# Mutations in a nanobody against a pathogenicity island protein

Target, pathogenicity island protein: MNKEEIKKIVVDYINKNESASYAELQWLFEKKGYDYKGKLLSCSDVCEHVVFWSGWNAEAFDLMTELLHEGVAYREPAHPLRYLMDGAALTLPKVQRAVQYKTDHWAPVVFVKGLDPELMTSQVKIKAEGTE

Starting nanobody, numbered sequentially along the chain: EVQLVESGGGLVQAGGSLRLSCAASGFTYGPTAWTWYRQAPGKEREWVAAISRNGQTLYADSVKGRFTISRDNSKNTVYLQMNSLKPEDTAVYYCNVTLRDDDGRRYNYWGQGTQVTVSS

Computed backbone of the complex, before any changes:
Amino acid sequence: MNKEEIKKIVVDYINKNESASYAELQWLFEKKGYDYKGKLLSCSDVCEHVVFWSGWNAEAFDLMTELLHEGVAYREPAHPLRYLMDGAALTLPKVQRAVQYKTDHWAPVVFVKGLDPELMTSQVKIKAEGTE
Amino acid sequence: EVQLVESGGGLVQAGGSLRLSCAASGFTYGPTAWTWYRQAPGKEREWVAAISRNGQTLYADSVKGRFTISRDNSKNTVYLQMNSLKPEDTAVYYCNVTLRDDDGRRYNYWGQGTQVTVSS
Repeated sequence: MNKEEIKKIVVDYINKNESASYAELQWLFEKKGYDYKGKLLSCSDVCEHVVFWSGWNAEAFDLMTELLHEGVAYREPAHPLRYLMDGAALTLPKVQRAVQYKTDHWAPVVFVKGLDPELMTSQVKIKAEGTE
Repeated sequence: EVQLVESGGGLVQAGGSLRLSCAASGFTYGPTAWTWYRQAPGKEREWVAAISRNGQTLYADSVKGRFTISRDNSKNTVYLQMNSLKPEDTAVYYCNVTLRDDDGRRYNYWGQGTQVTVSS
């Protein structure tokens, strides 16, 4: 299965289910026979030790980045229990505060369908910064 | 169809131990996760411990180091070993299984609950 085929399946899945965790998508990749396995980490661009997921290859992570850029989905924090219920989780210590970590910590997130409300909140924040 | 039967509850002195069991049947596909919840009188139901299909575990802070979740796939059974019990652990404990259908939708099934009472 190639990237374009699995991308359509992922988009349809997120639209039908409202959201998806990395663990859900990993299950979907396995079910459809998409080659996602690798040794990369997806991390915050603010802190390299804030890890969203691991064990995928570049193409699989790039697929998710494309969905974010295209406005198909956005990331939201999620409780780690969601991941256990979805069938897999990272064993790293969990992010609890917005700090610069020195060791890898897991920040569980989900992909939520639609446009990022922070883009709209950021537009409001820009206006609010001018009024503080 | 899907059936969950909890057992192992009872009355125990503070500092004691109990082992809860949850036997499950009626699946076409095995669970993606097993979760123990508890509900004390006058409180909302809260999660306690979870184990995923691949064996990863998660515990609520109030029980870490005292409770251990495990499972026996050959018996479709999950266990909650509860050590160093405190009166505040008194609650009805519920087993929950998470299943997925062919479309990837999650369904949760609940057991009837088993009473745990910890006396001081």

All structures and effects on binding described here are computed predictions, not measurements.

## Asp101 to Ile

Against the target, Asp101 to Ile makes for a worse predicted binder. Asp101, in the binder's CDR3 loop, only grazes target Trp27, and the mutant cannot be placed reliably on the target. So light a contact does not explain the loss, though a hydrophobic side chain may suit this part of the loop poorly. The starting sequence remains the working design.

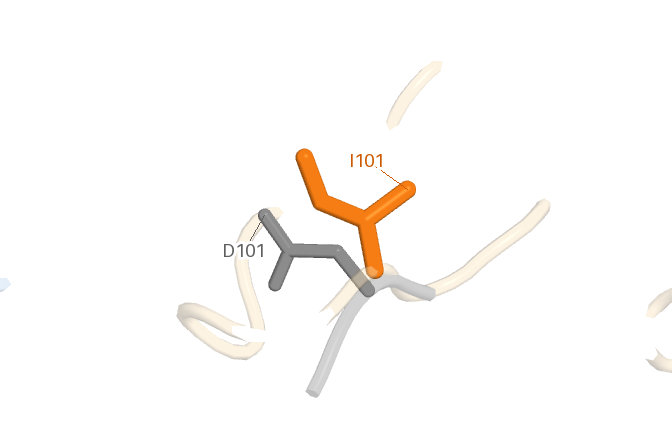
Asp101 to Ile is overlaid on the earlier design's pose, with the old side chain gray and the new one orange; target residues, blue in close-ups, are too distant to appear here. The close-ups each come from a single predicted structure, whose polar contacts are dashed; a bond that most other predictions lack is treated as absent in the text.

## Thr32 to Leu

With Thr32 to Leu, the binder is predicted to grip the target about as well as before. Thr32, in CDR1, hydrogen-bonds to the backbone of target Met85. Leucine cannot make that bond and only brushes target Leu84, Met85, Asp86 and Gly87. Either the bond matters little or the larger side chain makes up for it. The working design keeps Thr32.

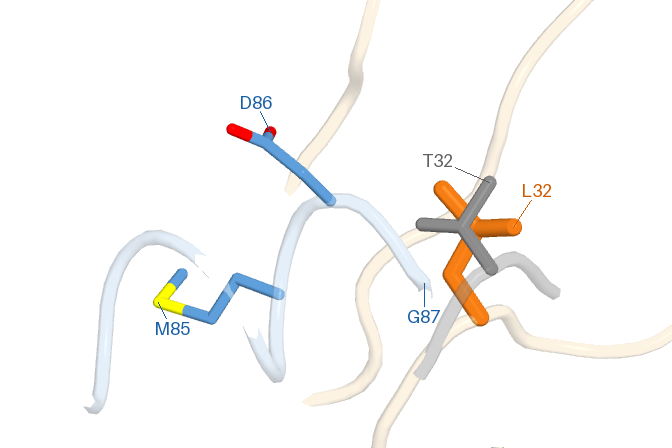
Thr32 to Leu is shown beside target Met85, Asp86 and Gly87.

## Asp103 to Tyr

Introducing Asp103 to Tyr into the binder decreases its predicted affinity. This CDR3 aspartate lies just within reach of target Lys31, while the tyrosine mutant has no dependable modelled position. Losing a negative charge near a lysine could contribute, as could the bulk of the ring, but the contacts do not establish a cause. Asp103 stays.

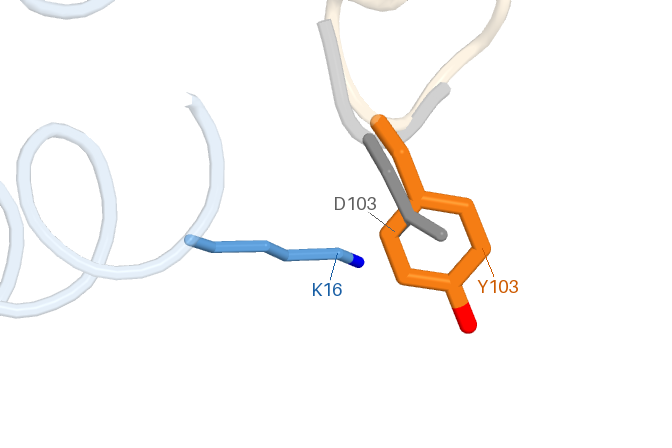
Asp103 to Tyr is shown with target Lys16.

## Arg105 to Trp and Arg106 to Tyr

Together, Arg105 to Trp and Arg106 to Tyr make for a worse predicted binder. Both sit in CDR3. Arg105 has no consistent partner on the target, whereas Arg106 forms salt bridges with target Glu24 and Asp86 and rests against the like-charged target Arg82. How the double mutant would dock is uncertain. Loss of the salt bridges is a plausible cause, although the effects of the two mutations cannot be separated. Neither is kept.

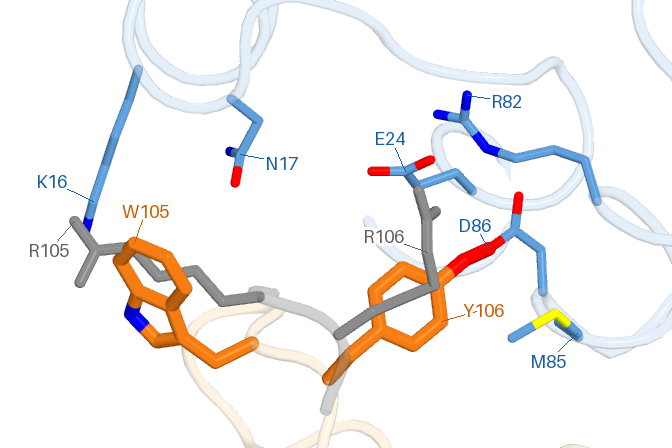
Arg105 to Trp and Arg106 to Tyr are shown with target Lys16, Asn17, Glu24, Arg82, Met85 and Asp86.

## Thr57 to Asn

With Thr57 to Asn, the binder's computed grip on the target is about the same. Thr57, in CDR2, makes only glancing contact with target Leu84. The mutant's placement is unreliable, so the similar outcome says little about what asparagine does here. The working design retains Thr57.

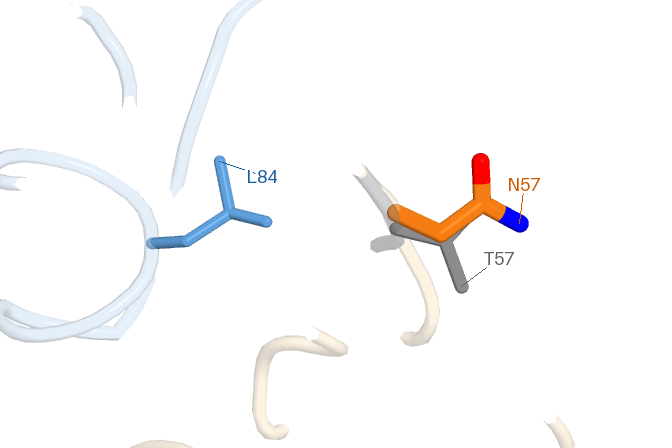
Thr57 to Asn is shown next to target Leu84.

## Asp101 to Arg

Introducing Asp101 to Arg leaves the binder's predicted affinity essentially unchanged. Arginine skims target Trp27 just as aspartate does, and elsewhere binder Arg106 gains a packing contact with target Asp86. Since charge reversal is tolerated and isoleucine is not, polarity may matter more at position 101 than the sign of the charge. The mutation is not carried forward.

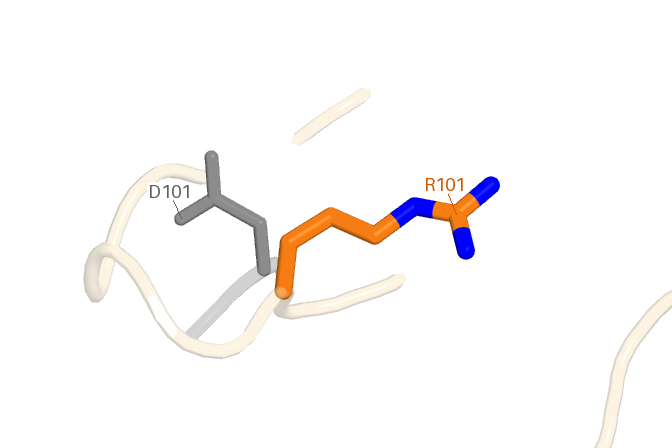
Asp101 to Arg is shown with no target residue near enough to draw.

## Ile51 to Val and Asp102 to Leu

Against the target, Ile51 to Val combined with Asp102 to Leu makes for a worse modelled binder. Ile51, in CDR2, scarcely reaches target Leu84, and Asp102, in CDR3, hydrogen-bonds through its backbone to target Lys31. The mutant yields no trustworthy complex. Leucine retains the backbone groups but removes a negative charge near that lysine, which may be the cost, though valine could also contribute. Both mutations are dropped.

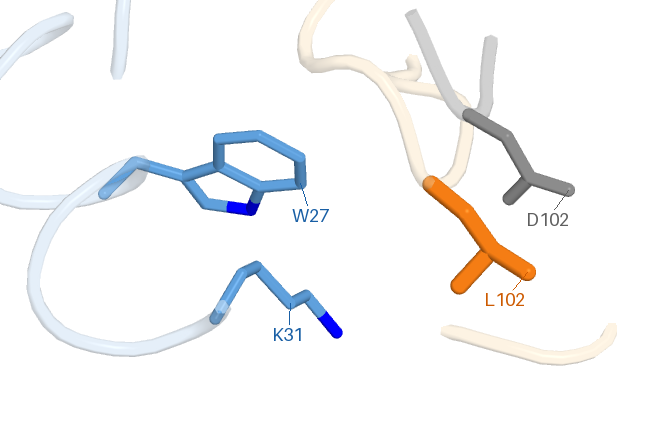
Asp102 to Leu is shown with target Trp27 and Lys31.

## Ser52 to Ala and Asn54 to Asp

With Ser52 to Ala and Asn54 to Asp, the binder is predicted to grip the target far better. In CDR2, Ala52 sits against target Leu84 and Gly87, as serine does. Asn54 only brushes target Gly87 and Ala88, but Asp54 engages this target loop closely: it makes a backbone-to-backbone hydrogen bond with Gly87, lies against Ala88 and hydrogen-bonds to the backbone of Ala89.

Loops often leave backbone groups free to pair with a partner, so the new bonds are a likely source of the gain. Alanine may also suit the neighboring target leucine better than a hydroxyl-bearing serine does, and neither mutation can be credited alone. Both enter the working design.

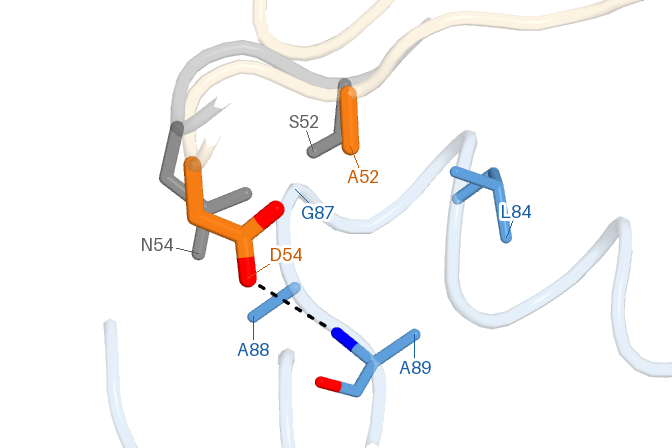
Ser52 to Ala and Asn54 to Asp are shown with target Leu84, Gly87, Ala88 and Ala89.

## Thr32 to Ala

Introducing Thr32 to Ala into the new working design decreases its computed affinity. Like leucine, alanine loses the hydrogen bond to the backbone of target Met85 and has only faint contact with target Leu84 through Gly87. The lost bond cannot be the whole explanation, because leucine is tolerated. Alanine may be too small to compensate, or the bond may matter more now that CDR2 has changed. Thr32 stays.

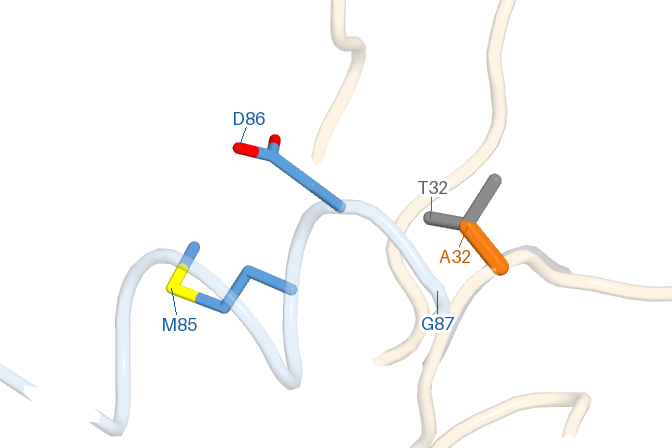
Thr32 to Ala is shown beside target Met85, Asp86 and Gly87.

## Arg106 to Phe

Against the target, Arg106 to Phe makes for a far worse predicted binder. An uncharged ring cannot replace arginine's salt bridges to target Glu24 and Asp86, and the mutant finds no convincing position on the target. In line with the earlier double mutant containing Tyr106, this suggests that the acidic pair needs a positive partner. The mutation is discarded.

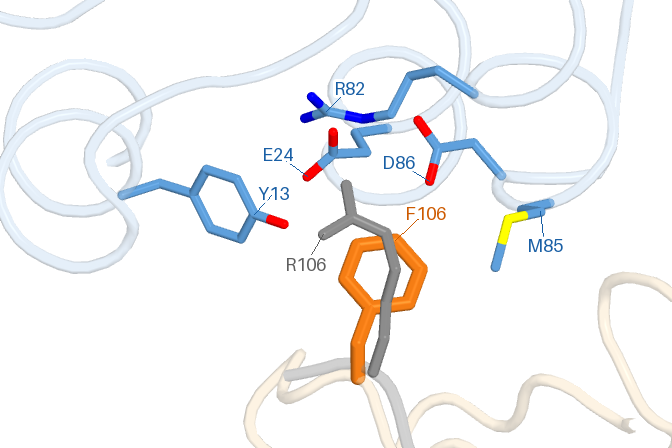
Arg106 to Phe is shown among target Tyr13, Glu24, Arg82, Met85 and Asp86.

## Ala33 to Pro

With Ala33 to Pro, the binder is expected to grip the target far worse. Ala33, in CDR1, nestles against target Met85, while the mutant's contacts are too uncertain to read. Proline restricts the backbone and removes its amide hydrogen, so it may distort this stretch, including the adjacent binder Thr32. The working design keeps Ala33.

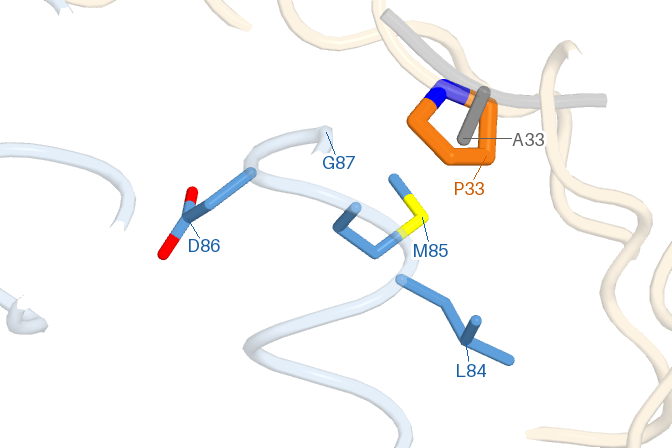
Ala33 to Pro is shown with target Leu84, Met85, Asp86 and Gly87.

## Leu58 to Ile

Introducing Leu58 to Ile sharply decreases the binder's predicted affinity. Leu58, in CDR2, fits against Pro80, Leu81 and Leu84, a hydrophobic patch on a target helix. No reliable complex emerges for the mutant. Isoleucine has the same size and similar hydrophobicity but branches closer to the backbone, so shape appears to be what matters. Leu58 is retained.

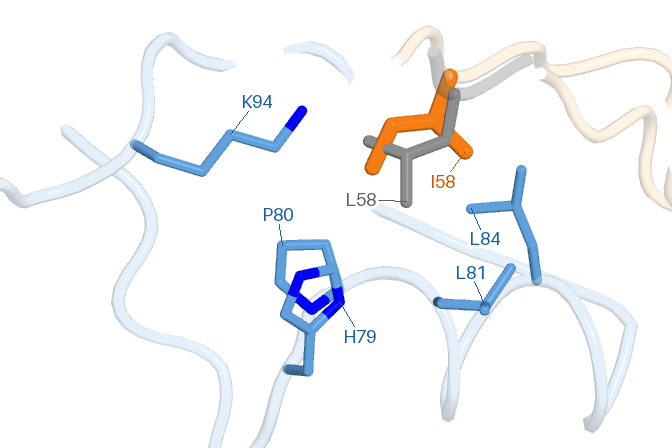
Leu58 to Ile is shown with target His79, Pro80, Leu81, Leu84 and Lys94.

## Thr57 to Ala

Thr57 to Ala makes for a far worse modelled binder. Both residues only graze target Leu84, so the contacts do not explain the drop. Asparagine is tolerated here, albeit in the starting design and with uncertain placement, which hints that a polar side chain helps support CDR2. Thr57 stays.

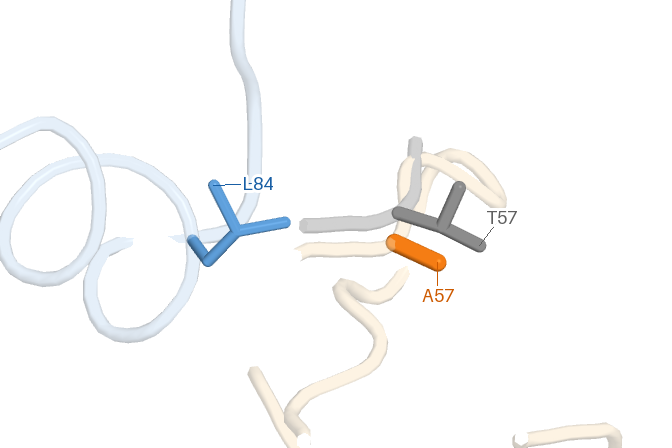
Thr57 to Ala is shown next to target Leu84.

## Arg53 to Ile

With Arg53 to Ile, the binder is predicted to grip the target better. Arg53, in CDR2, hardly meets target Gly87, whereas isoleucine settles against it. Glycine leaves its backbone exposed, and a compact hydrophobic side chain may cover that surface better than a long, charged one. The gain comes despite the loss of a hydrogen bond between the backbone of binder Gly104 and target Tyr13. Ile53 joins the working design.

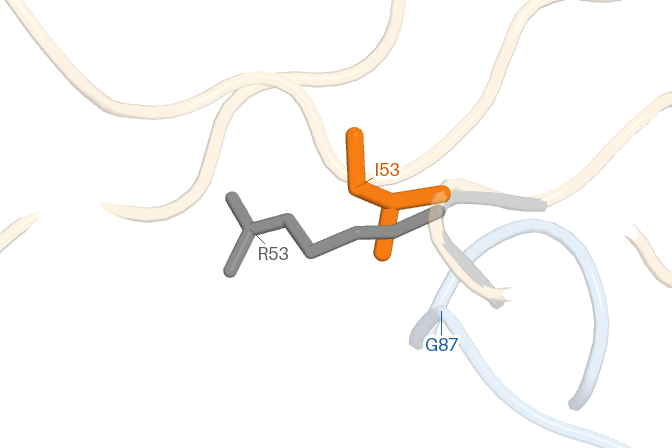
Arg53 to Ile is shown with target Gly87.

## Arg106 to Lys

Introducing Arg106 to Lys increases the binder's predicted affinity. Lysine keeps the salt bridges to target Glu24 and Asp86 but no longer lies against target Arg82. The likely benefit is less repulsion from that arginine, achieved without giving up the attraction that the aromatic replacements forfeit. Lys106 is carried forward.

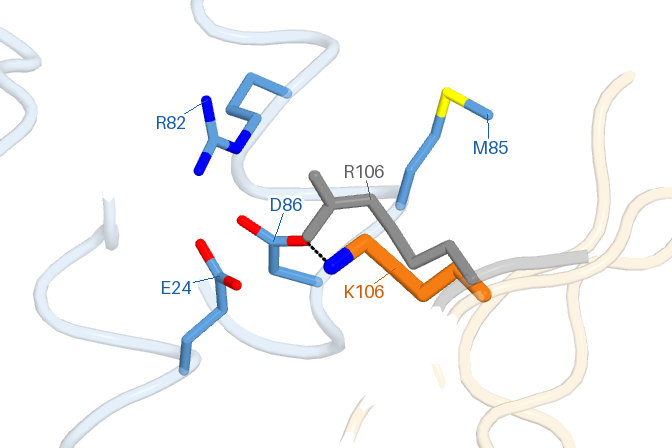
Arg106 to Lys is shown with target Glu24, Arg82, Met85 and Asp86.

## The design with Ala52, Ile53, Asp54 and Lys106

The best design overall combines Ser52 to Ala, Arg53 to Ile, Asn54 to Asp and Arg106 to Lys. It is predicted to bind far better than the starting nanobody, and its interface is modelled with confidence.

Final sequence: EVQLVESGGGLVQAGGSLRLSCAASGFTYGPTAWTWYRQAPGKEREWVAAIAIDGQTLYADSVKGRFTISRDNSKNTVYLQMNSLKPEDTAVYYCNVTLRDDDGRKYNYWGQGTQVTVSS

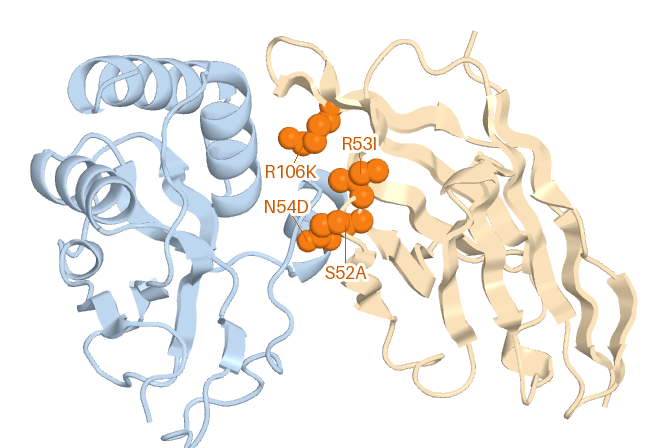
The whole final complex is shown with the target pale blue, the binder pale orange and the side chains that differ from the start as orange spheres.

## What this target wants from a binder

The predictions favor well-fitted hydrophobic side chains along the target stretch from His79 to Met85. Binder Trp47, in the framework, covers target His79 and Leu81, and binder Leu58 meets target Pro80, Leu81 and Leu84, as well as Lys94. Small residues complete the fit, with binder Ala50 and Ala52 against target Leu84 and binder Ala33 against target Met85, whose backbone hydrogen-bonds to binder Thr32.

At the target loop from Gly87 to Ala89, they favor close packing and hydrogen bonds to the backbone. The binder supplies these through nonpolar Ala52 and Ile53, hydrogen-bonding Asp54, and Gln56, which rests on target Ala89.

In CDR3, they favor complementary charges. Binder position 106 pairs with target Glu24 and Asp86, and lysine does better there than arginine. In the final model, binder Asp102 forms a salt bridge with target Lys31, while binder Arg100 lies against target Trp27 and hydrogen-bonds to the backbone of target Asp86.

In the binder, the predictions disfavor swapping CDR3 charges for hydrophobic or aromatic residues, most clearly at 106. They also disfavor proline at 33, isoleucine at 58, and alanine at 32 or 57, even though position 57 makes very little contact with the target.